# Tuning a minibinder against an MBL fold hydrolase

A tryptophan stands at one end of the binding site on this MBL fold hydrolase, with a tyrosine and a leucine beside it. From there the site runs along a greasy helix toward an arginine and a few loop residues. Our binder is a helical miniprotein of 65 residues.

Target sequence: MARELADRVWQLELSAASAYLVEDRDLLLFDAGTPRAADRIVDEIGETGHDVGDVDRVLVTHYDLDHVGGLAGLTPELDAPVYMREPDASHLTGTEKPGLLGVKGFVQRVTRPLLSVPDLEVRRVVDGEEVGSFTAYHTPGHTRGHMAFVSDERDVAVLGDLVRENSGRLRPSPWYLSHDTNAVRESVHTLATRAPTVAVAAPGHGSPLTERVSLPSSPSL

Starting binder: LQEIVDEFKGFYKKHGSQMSKKQRRDFHKFMRKLKKFLKKNPKLETFDFDELLKLIHIFMFVFLN

This is the structural model for those sequences.
Amino acid sequence: MARELADRVWQLELSAASAYLVEDRDLLLFDAGTPRAADRIVDEIGETGHDVGDVDRVLVTHYDLDHVGGLAGLTPELDAPVYMREPDASHLTGTEKPGLLGVKGFVQRVTRPLLSVPDLEVRRVVDGEEVGSFTAYHTPGHTRGHMAFVSDERDVAVLGDLVRENSGRLRPSPWYLSHDTNAVRESVHTLATRAPTVAVAAPGHGSPLTERVSLPSSPSL
Amino acid sequence: LQEIVDEFKGFYKKHGSQMSKKQRRDFHKFMRKLKKFLKKNPKLETFDFDELLKLIHIFMFVFLN
């Protein structure tokens, strides 16, 4: 079910992760779930009064099975550029394979055959770049190219797997799910100092927080 | 789908001697669950990706401990 978090901001509830839809200066989709999530994303966008073909841009937080998986299945109705950081962007396009460093890289490599390369233009974004009203912040650790997207204008932060919500609190993603746990903790701290506080904090996993919250300054969990 | 099983077996061949006794036991439990999952999910079009992700998270937990 699509859940309205704030005016023009929706959570697209999927089984493993969430995607988000934001009516910004144009229509933005954030992440795309697993490969079987495509039909559910179509239905949930429809519940908001929009159509998948109305999506103007796709912003992707990182390369993982449960965040990019549905992109291929959303085509050809979805015909929008995908904005993503290296190396995760090259993993999505298939021009580079995920590295075998650590268990995370191995798992990404082994699950790669379960993903289809989407027939969409992939544009590389860098730290500090603006896409619509959103600023892209490089927040490495979970993956090397992980990005958070924050809009002061829309009062929303799409955090991907930098953090998870658990019991009403945002905590750094579990150490065993990340490439570099220390980098995750540092990225949380850095984002908390660089970005404005927002009314809507939208993680990839768990429930979004809709009361103005600060990111944790000491990611002890 | 057999390629996924073979990749995990290759991981064990490469790293198994560096695993604790508990890690080896947990790896074999993981492999039993993975093989059972693949029997239940023979086609990608009906594939239960949520269950697969849960299994993968167990694997990652075992080998980052």

All structures and effects on binding here are computed predictions, not measurements. Each round mutates the parent sequence, meaning the best design so far, and is judged against it.

At the start, the binder's first helix lies against target residues Phe106, Val110 and Leu114. Its third helix spans the site from the target's Arg36 to that tryptophan, Trp175.

## Round 1: Phe49Gln

Phe49Gln, in the third helix, makes predicted binding far weaker. The phenylalanine nestles among target residues Thr34, Pro35, Arg36, Leu65 and Leu114, and a flexible, polar glutamine is probably a poor filler for that space. The variant cannot be placed reliably on the target, so its contacts are unknown.

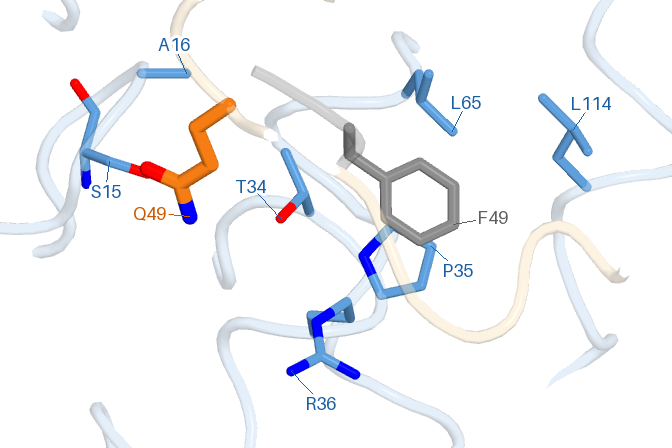
Phe49Gln laid onto the parent's pose near target Pro35, Arg36 and Leu65, with the old side chain gray, the new one orange and target residues blue. Throughout, dashed lines are the polar contacts of just the one model drawn; only those that persist from model to model count as bonds in the text.

## Round 2: Glu45Arg and Phe59Leu

Together, Glu45Arg and Phe59Leu underperform in silico. In the parent, loop residue Glu45 makes a backbone hydrogen bond to target Arg36, while Phe59 in the third helix covers target Val103, Phe106 and Val107. Charge repulsion or lost hydrophobic surface could be responsible, but the variant has no trustworthy pose and neither mutation is tested alone.

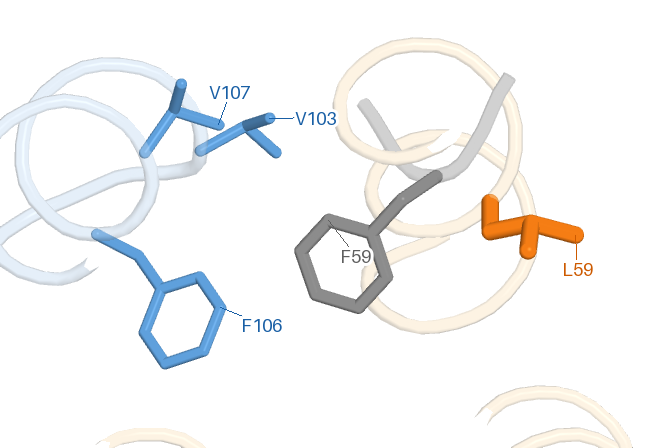
Phe59Leu beside target Val103, Phe106 and Val107.

## Round 3: Glu3Trp

With Glu3Trp in the first helix, predicted binding is far stronger. The glutamate has no lasting contact, whereas tryptophan lies across target Val110, Pro113 and Leu114. Its broad ring appears to suit this nonpolar patch, even though binder Ile4 loses its own contacts there. This variant becomes the parent sequence.

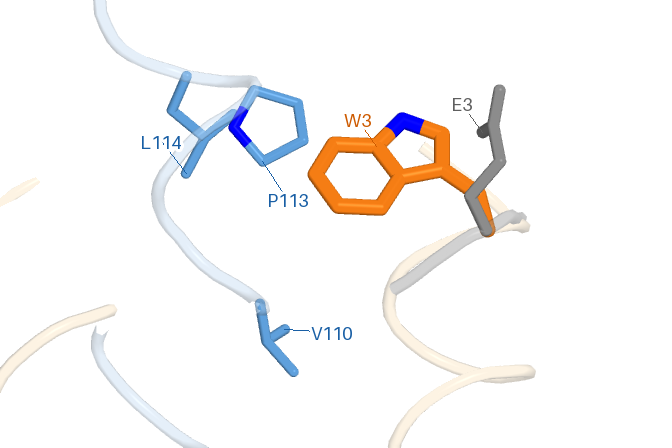
Glu3Trp with target Val110, Pro113 and Leu114.

## Round 4: Phe47Leu

Phe47Leu leaves predicted binding about the same. In the loop before the third helix, the phenylalanine only grazes target Arg36, and its replacement rests against target Leu114. An aromatic ring seems unnecessary here, but without a clear gain the parent keeps Phe47.

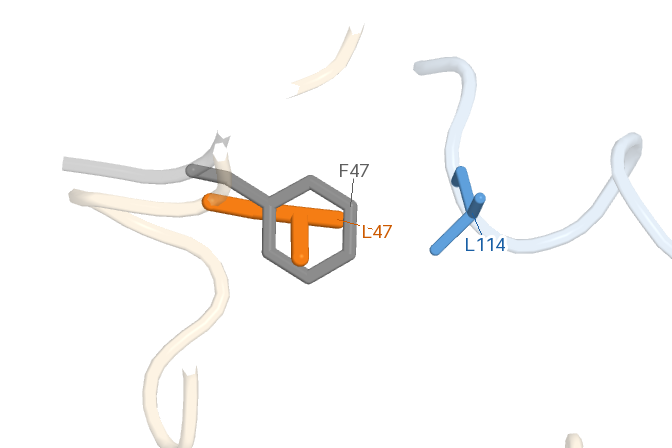
Phe47Leu next to target Leu114.

## Round 5: Trp3Phe and Asn65Phe

The pairing of Trp3Phe and Asn65Phe weakens predicted binding. The smaller ring at position 3 keeps target Pro113 and Leu114 but loses Val110, and binder Ile4 returns to Leu114. At the binder's C-terminus, Phe65 packs against target Trp175, which the asparagine only brushed. Reduced coverage at position 3 is a plausible cause, though the two effects cannot be separated.

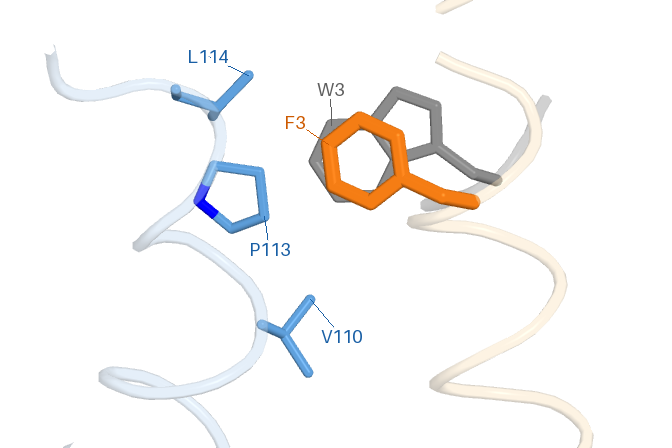
Trp3Phe with target Val110, Pro113 and Leu114.

## Round 6: His57Lys

His57Lys, in the third helix, underperforms in silico. Both side chains touch target Leu177, but lysine brings a positive charge close to target Arg164, and repulsion likely contributes. Binder Met60 also loses target Tyr176, although Asn65 gains contact with Trp175.

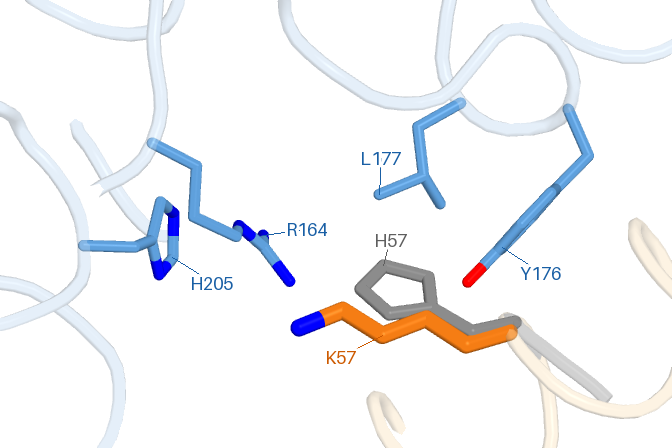
His57Lys among target Arg164, Tyr176, Leu177 and His205.

## Round 7: Leu44Ser

Predicted binding is weaker with Leu44Ser. This loop leucine only skims target Arg36 and Leu114, but its neighbours' contacts change when serine replaces it. The backbone hydrogen bond to Arg36 passes from binder Glu45 to Phe47, binder Asp50 gains a bond to the backbone of target Ala16, and binder Phe49 loses Leu114. Leucine may therefore help set the loop's shape.

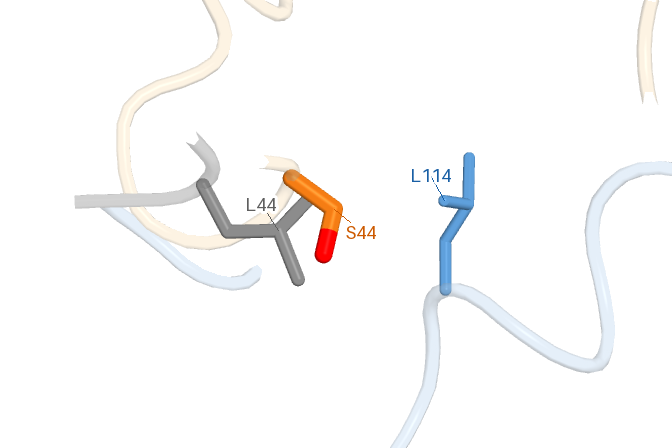
Leu44Ser near target Leu114.

## Round 8: Trp3Met

Trp3Met underperforms by a wide margin in silico. Methionine keeps only Pro113 of the target patch that tryptophan covers. Binder Ile4 returns to Val110 and Leu114 and Phe47 gains a backbone bond to target Arg36, while Phe63 loses target Val103. A thin, flexible chain apparently cannot stand in for a broad ring, hydrophobic though it is.

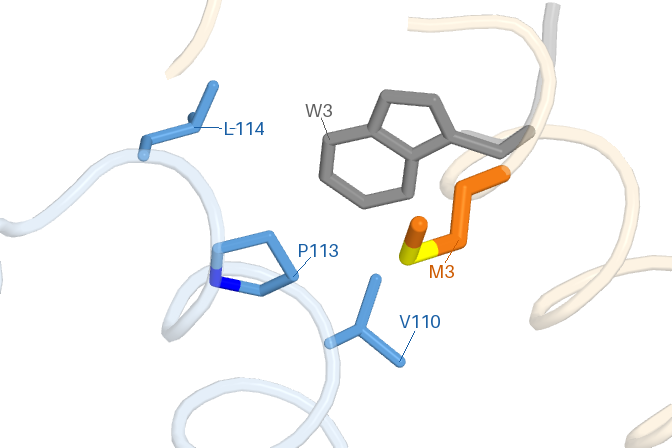
Trp3Met beside target Val110, Pro113 and Leu114.

## Round 9: Met60Phe

Met60Phe gives weaker predicted binding. From the third helix, methionine bridges two parts of the target: Val103, Lys104 and Val107 on one side, Tyr176 and Leu177 on the other. Phenylalanine instead takes over Val103, Phe106 and Val107 from binder Phe59. The rigid ring seems to crowd out its neighbour while giving up the bridge.

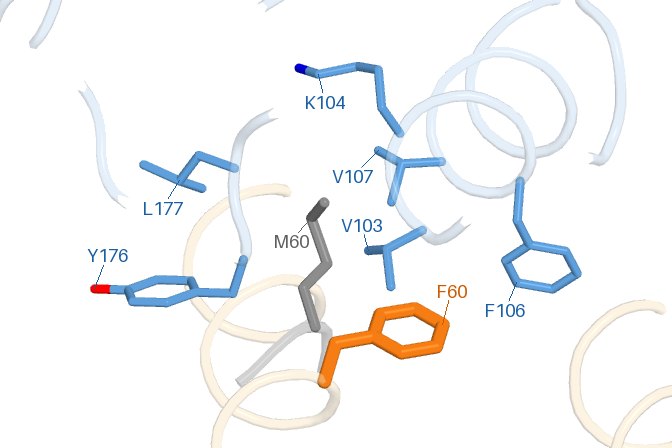
Met60Phe among target Val103, Phe106, Val107, Tyr176 and Leu177.

## Round 10: Leu44Glu

In silico, Leu44Glu underperforms the parent sequence. The glutamate packs against target Leu114 and binder Asn65 picks up target Trp175, so the contacts do not explain the loss. As with serine, a polar replacement fares worse than leucine.

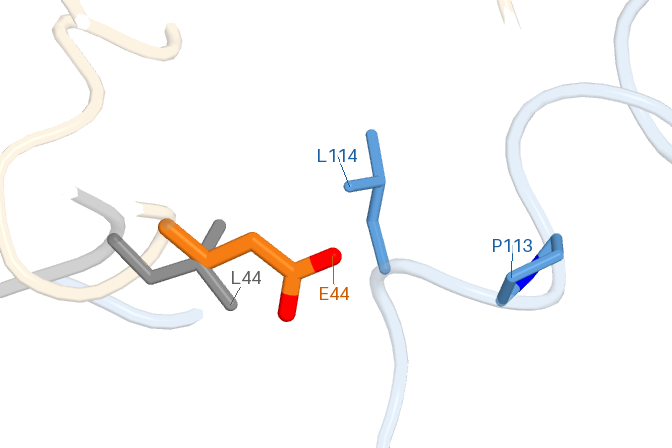
Leu44Glu near target Pro113 and Leu114.

## Round 11: Leu64Ser

Predicted binding is stronger with Leu64Ser, at the end of the third helix. Leucine touches target Val103, Trp175 and Tyr176. Serine keeps the aromatic pair, and binder Phe63 also eases away from Val103. Lost contacts do not explain a gain, though a small polar residue may sit more comfortably at this edge. Ser64 joins Trp3 in the parent sequence.

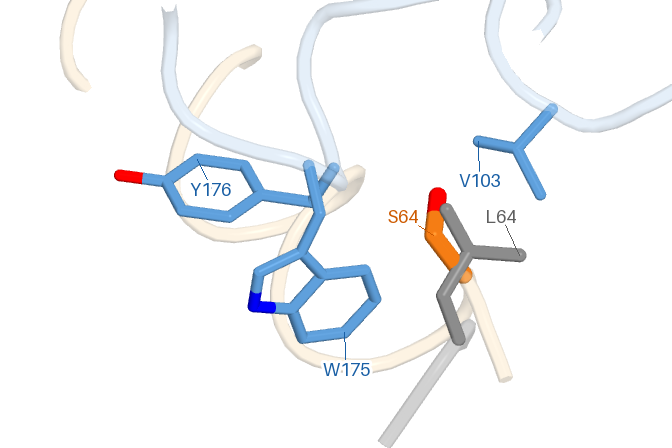
Leu64Ser with target Val103, Trp175 and Tyr176.

## Round 12: Phe47Leu and Phe63Val

Combined, Phe47Leu and Phe63Val outperform the parent in silico. Leu47 retains contact with target Leu114 and adds a backbone hydrogen bond to Arg36. In the third helix, Val63 settles against target Val103, which the larger ring hardly touched. Meanwhile, binder Phe61 loses target Trp175 and Ser64 loses target Tyr176.

Phe47Leu alone was neutral in round 4, which hints at a role for valine, but the parent has changed since then. Both mutations carry forward.

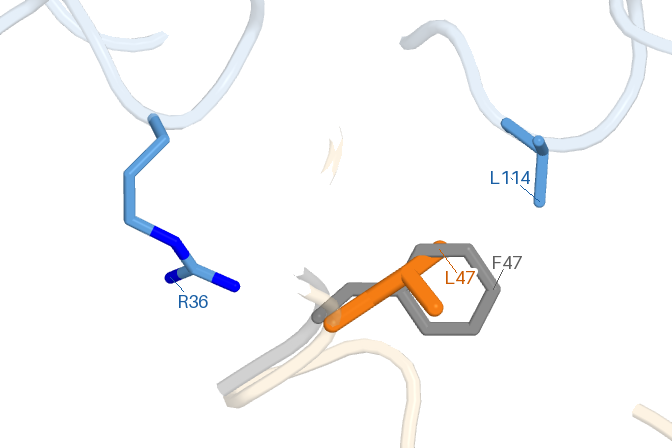
Phe47Leu with target Arg36 and Leu114.

## Round 13: Leu44Ala and Phe61His

Leu44Ala with Phe61His makes predicted binding far weaker. In the current parent, Leu44 forms a backbone hydrogen bond to target Arg36, whereas alanine holds no steady contact. In the third helix, His61 meets target Tyr176 as phenylalanine did. The cost could come from a looser loop, a more polar ring, or both.

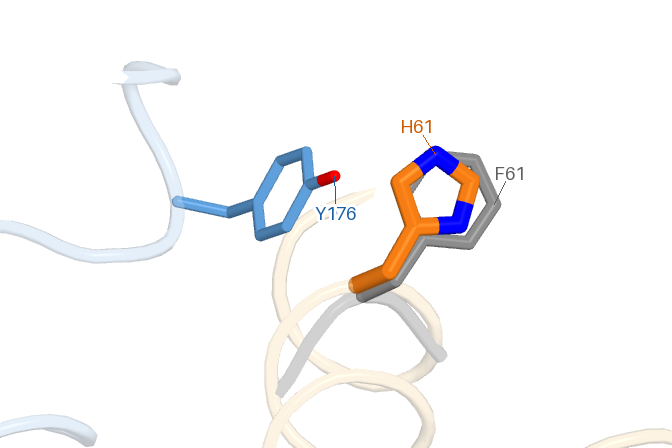
Phe61His against target Tyr176.

## Round 14: Phe11Leu

Phe11Leu, in the first helix, underperforms heavily in silico. Leucine still reaches target Phe106, but binder Phe8 loses target Val110. Ring-to-ring packing with Phe106 may seat this helix in a way that an aliphatic side chain cannot.

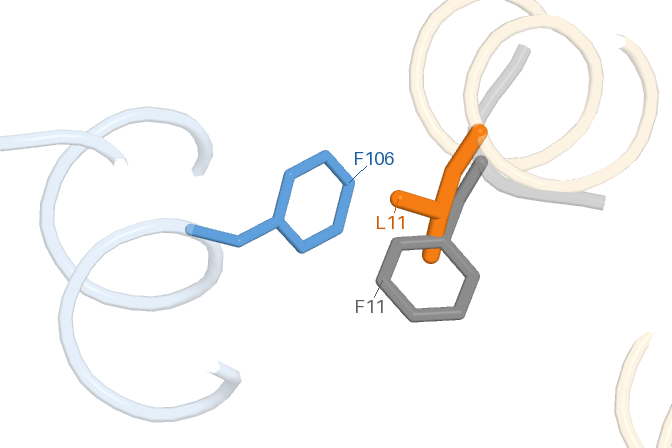
Phe11Leu beside target Phe106.

## Round 15: Trp3Tyr

Predicted binding is essentially unchanged by Trp3Tyr. Tyrosine rests on target Pro113 and hydrogen bonds to the backbone of Val110. Nearby, binder Ile4 replaces Phe8 on Val110, while Glu7 gains target Phe106 and Leu44 gains target Leu114. The new bond and these adjustments may offset the smaller ring. The parent keeps Trp3.

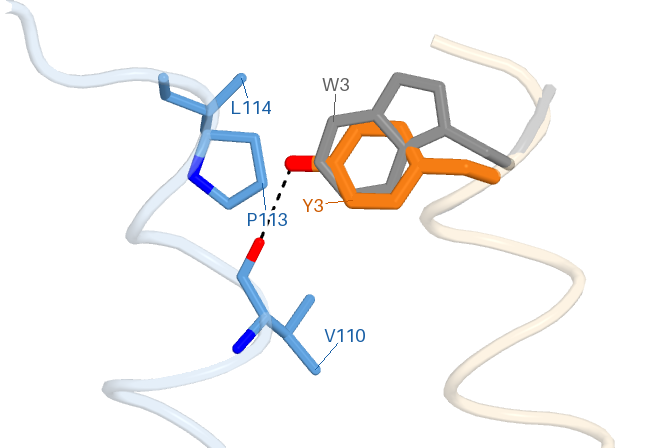
Trp3Tyr with target Val110, Pro113 and Leu114.

## Round 16: Leu1Met and Ser64Tyr

With Leu1Met and Ser64Tyr, predicted binding is far weaker. The binder's N-terminal residue loses its faint contact with target Leu114, position 64 trades target Trp175 for Tyr176, and the whole pose shifts. Excess bulk at position 64 would agree with round 11, but neither mutation is isolated.

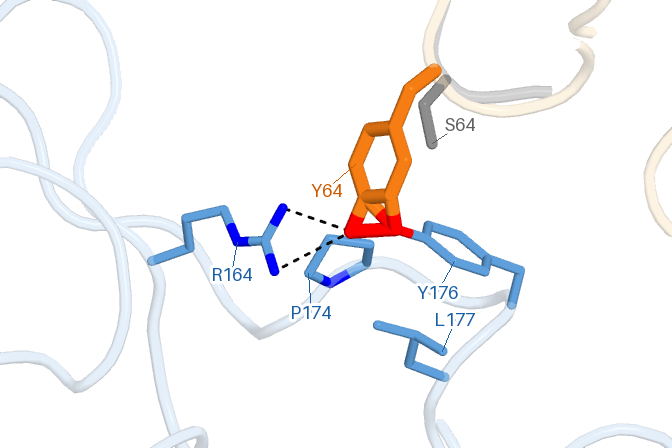
Ser64Tyr, with the old binder laid onto the new pose, near target Arg164, Pro174, Tyr176 and Leu177.

## What this target wants from a binder

The best design is the round 12 variant, carrying Glu3Trp, Phe47Leu, Phe63Val and Leu64Ser. Its predicted binding is far stronger than that of the start, and its interface is modelled with confidence.

Final binder: LQWIVDEFKGFYKKHGSQMSKKQRRDFHKFMRKLKKFLKKNPKLETLDFDELLKLIHIFMFVVSN

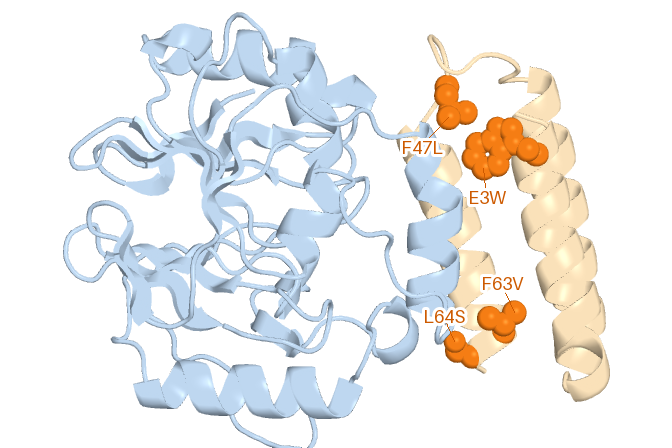
The final complex, with the target pale blue, the binder pale orange and side chains that differ from the start as orange spheres.

The predictions favor aromatic rings on the binder's first helix: tryptophan or tyrosine at position 3, by target Val110 and Pro113, and phenylalanine at position 11, against target Phe106. On the third helix, they favor Phe49 beside target Pro35 and Arg36, and a flexible Met60 bridging to target Tyr176 and Leu177.

Smaller residues do well near the binder's C-terminus, with serine at position 64 and, tested only alongside Leu47, valine at 63. The loop that hydrogen bonds to target Arg36 does best with leucine at 44 and accepts leucine or phenylalanine at 47.

The predictions argue against polar replacements at binder positions 44 and 49, glutamate or methionine at 3, leucine at 11, a rigid ring at 60, positive charge at 57 near target Arg164, and probably bulk at 64.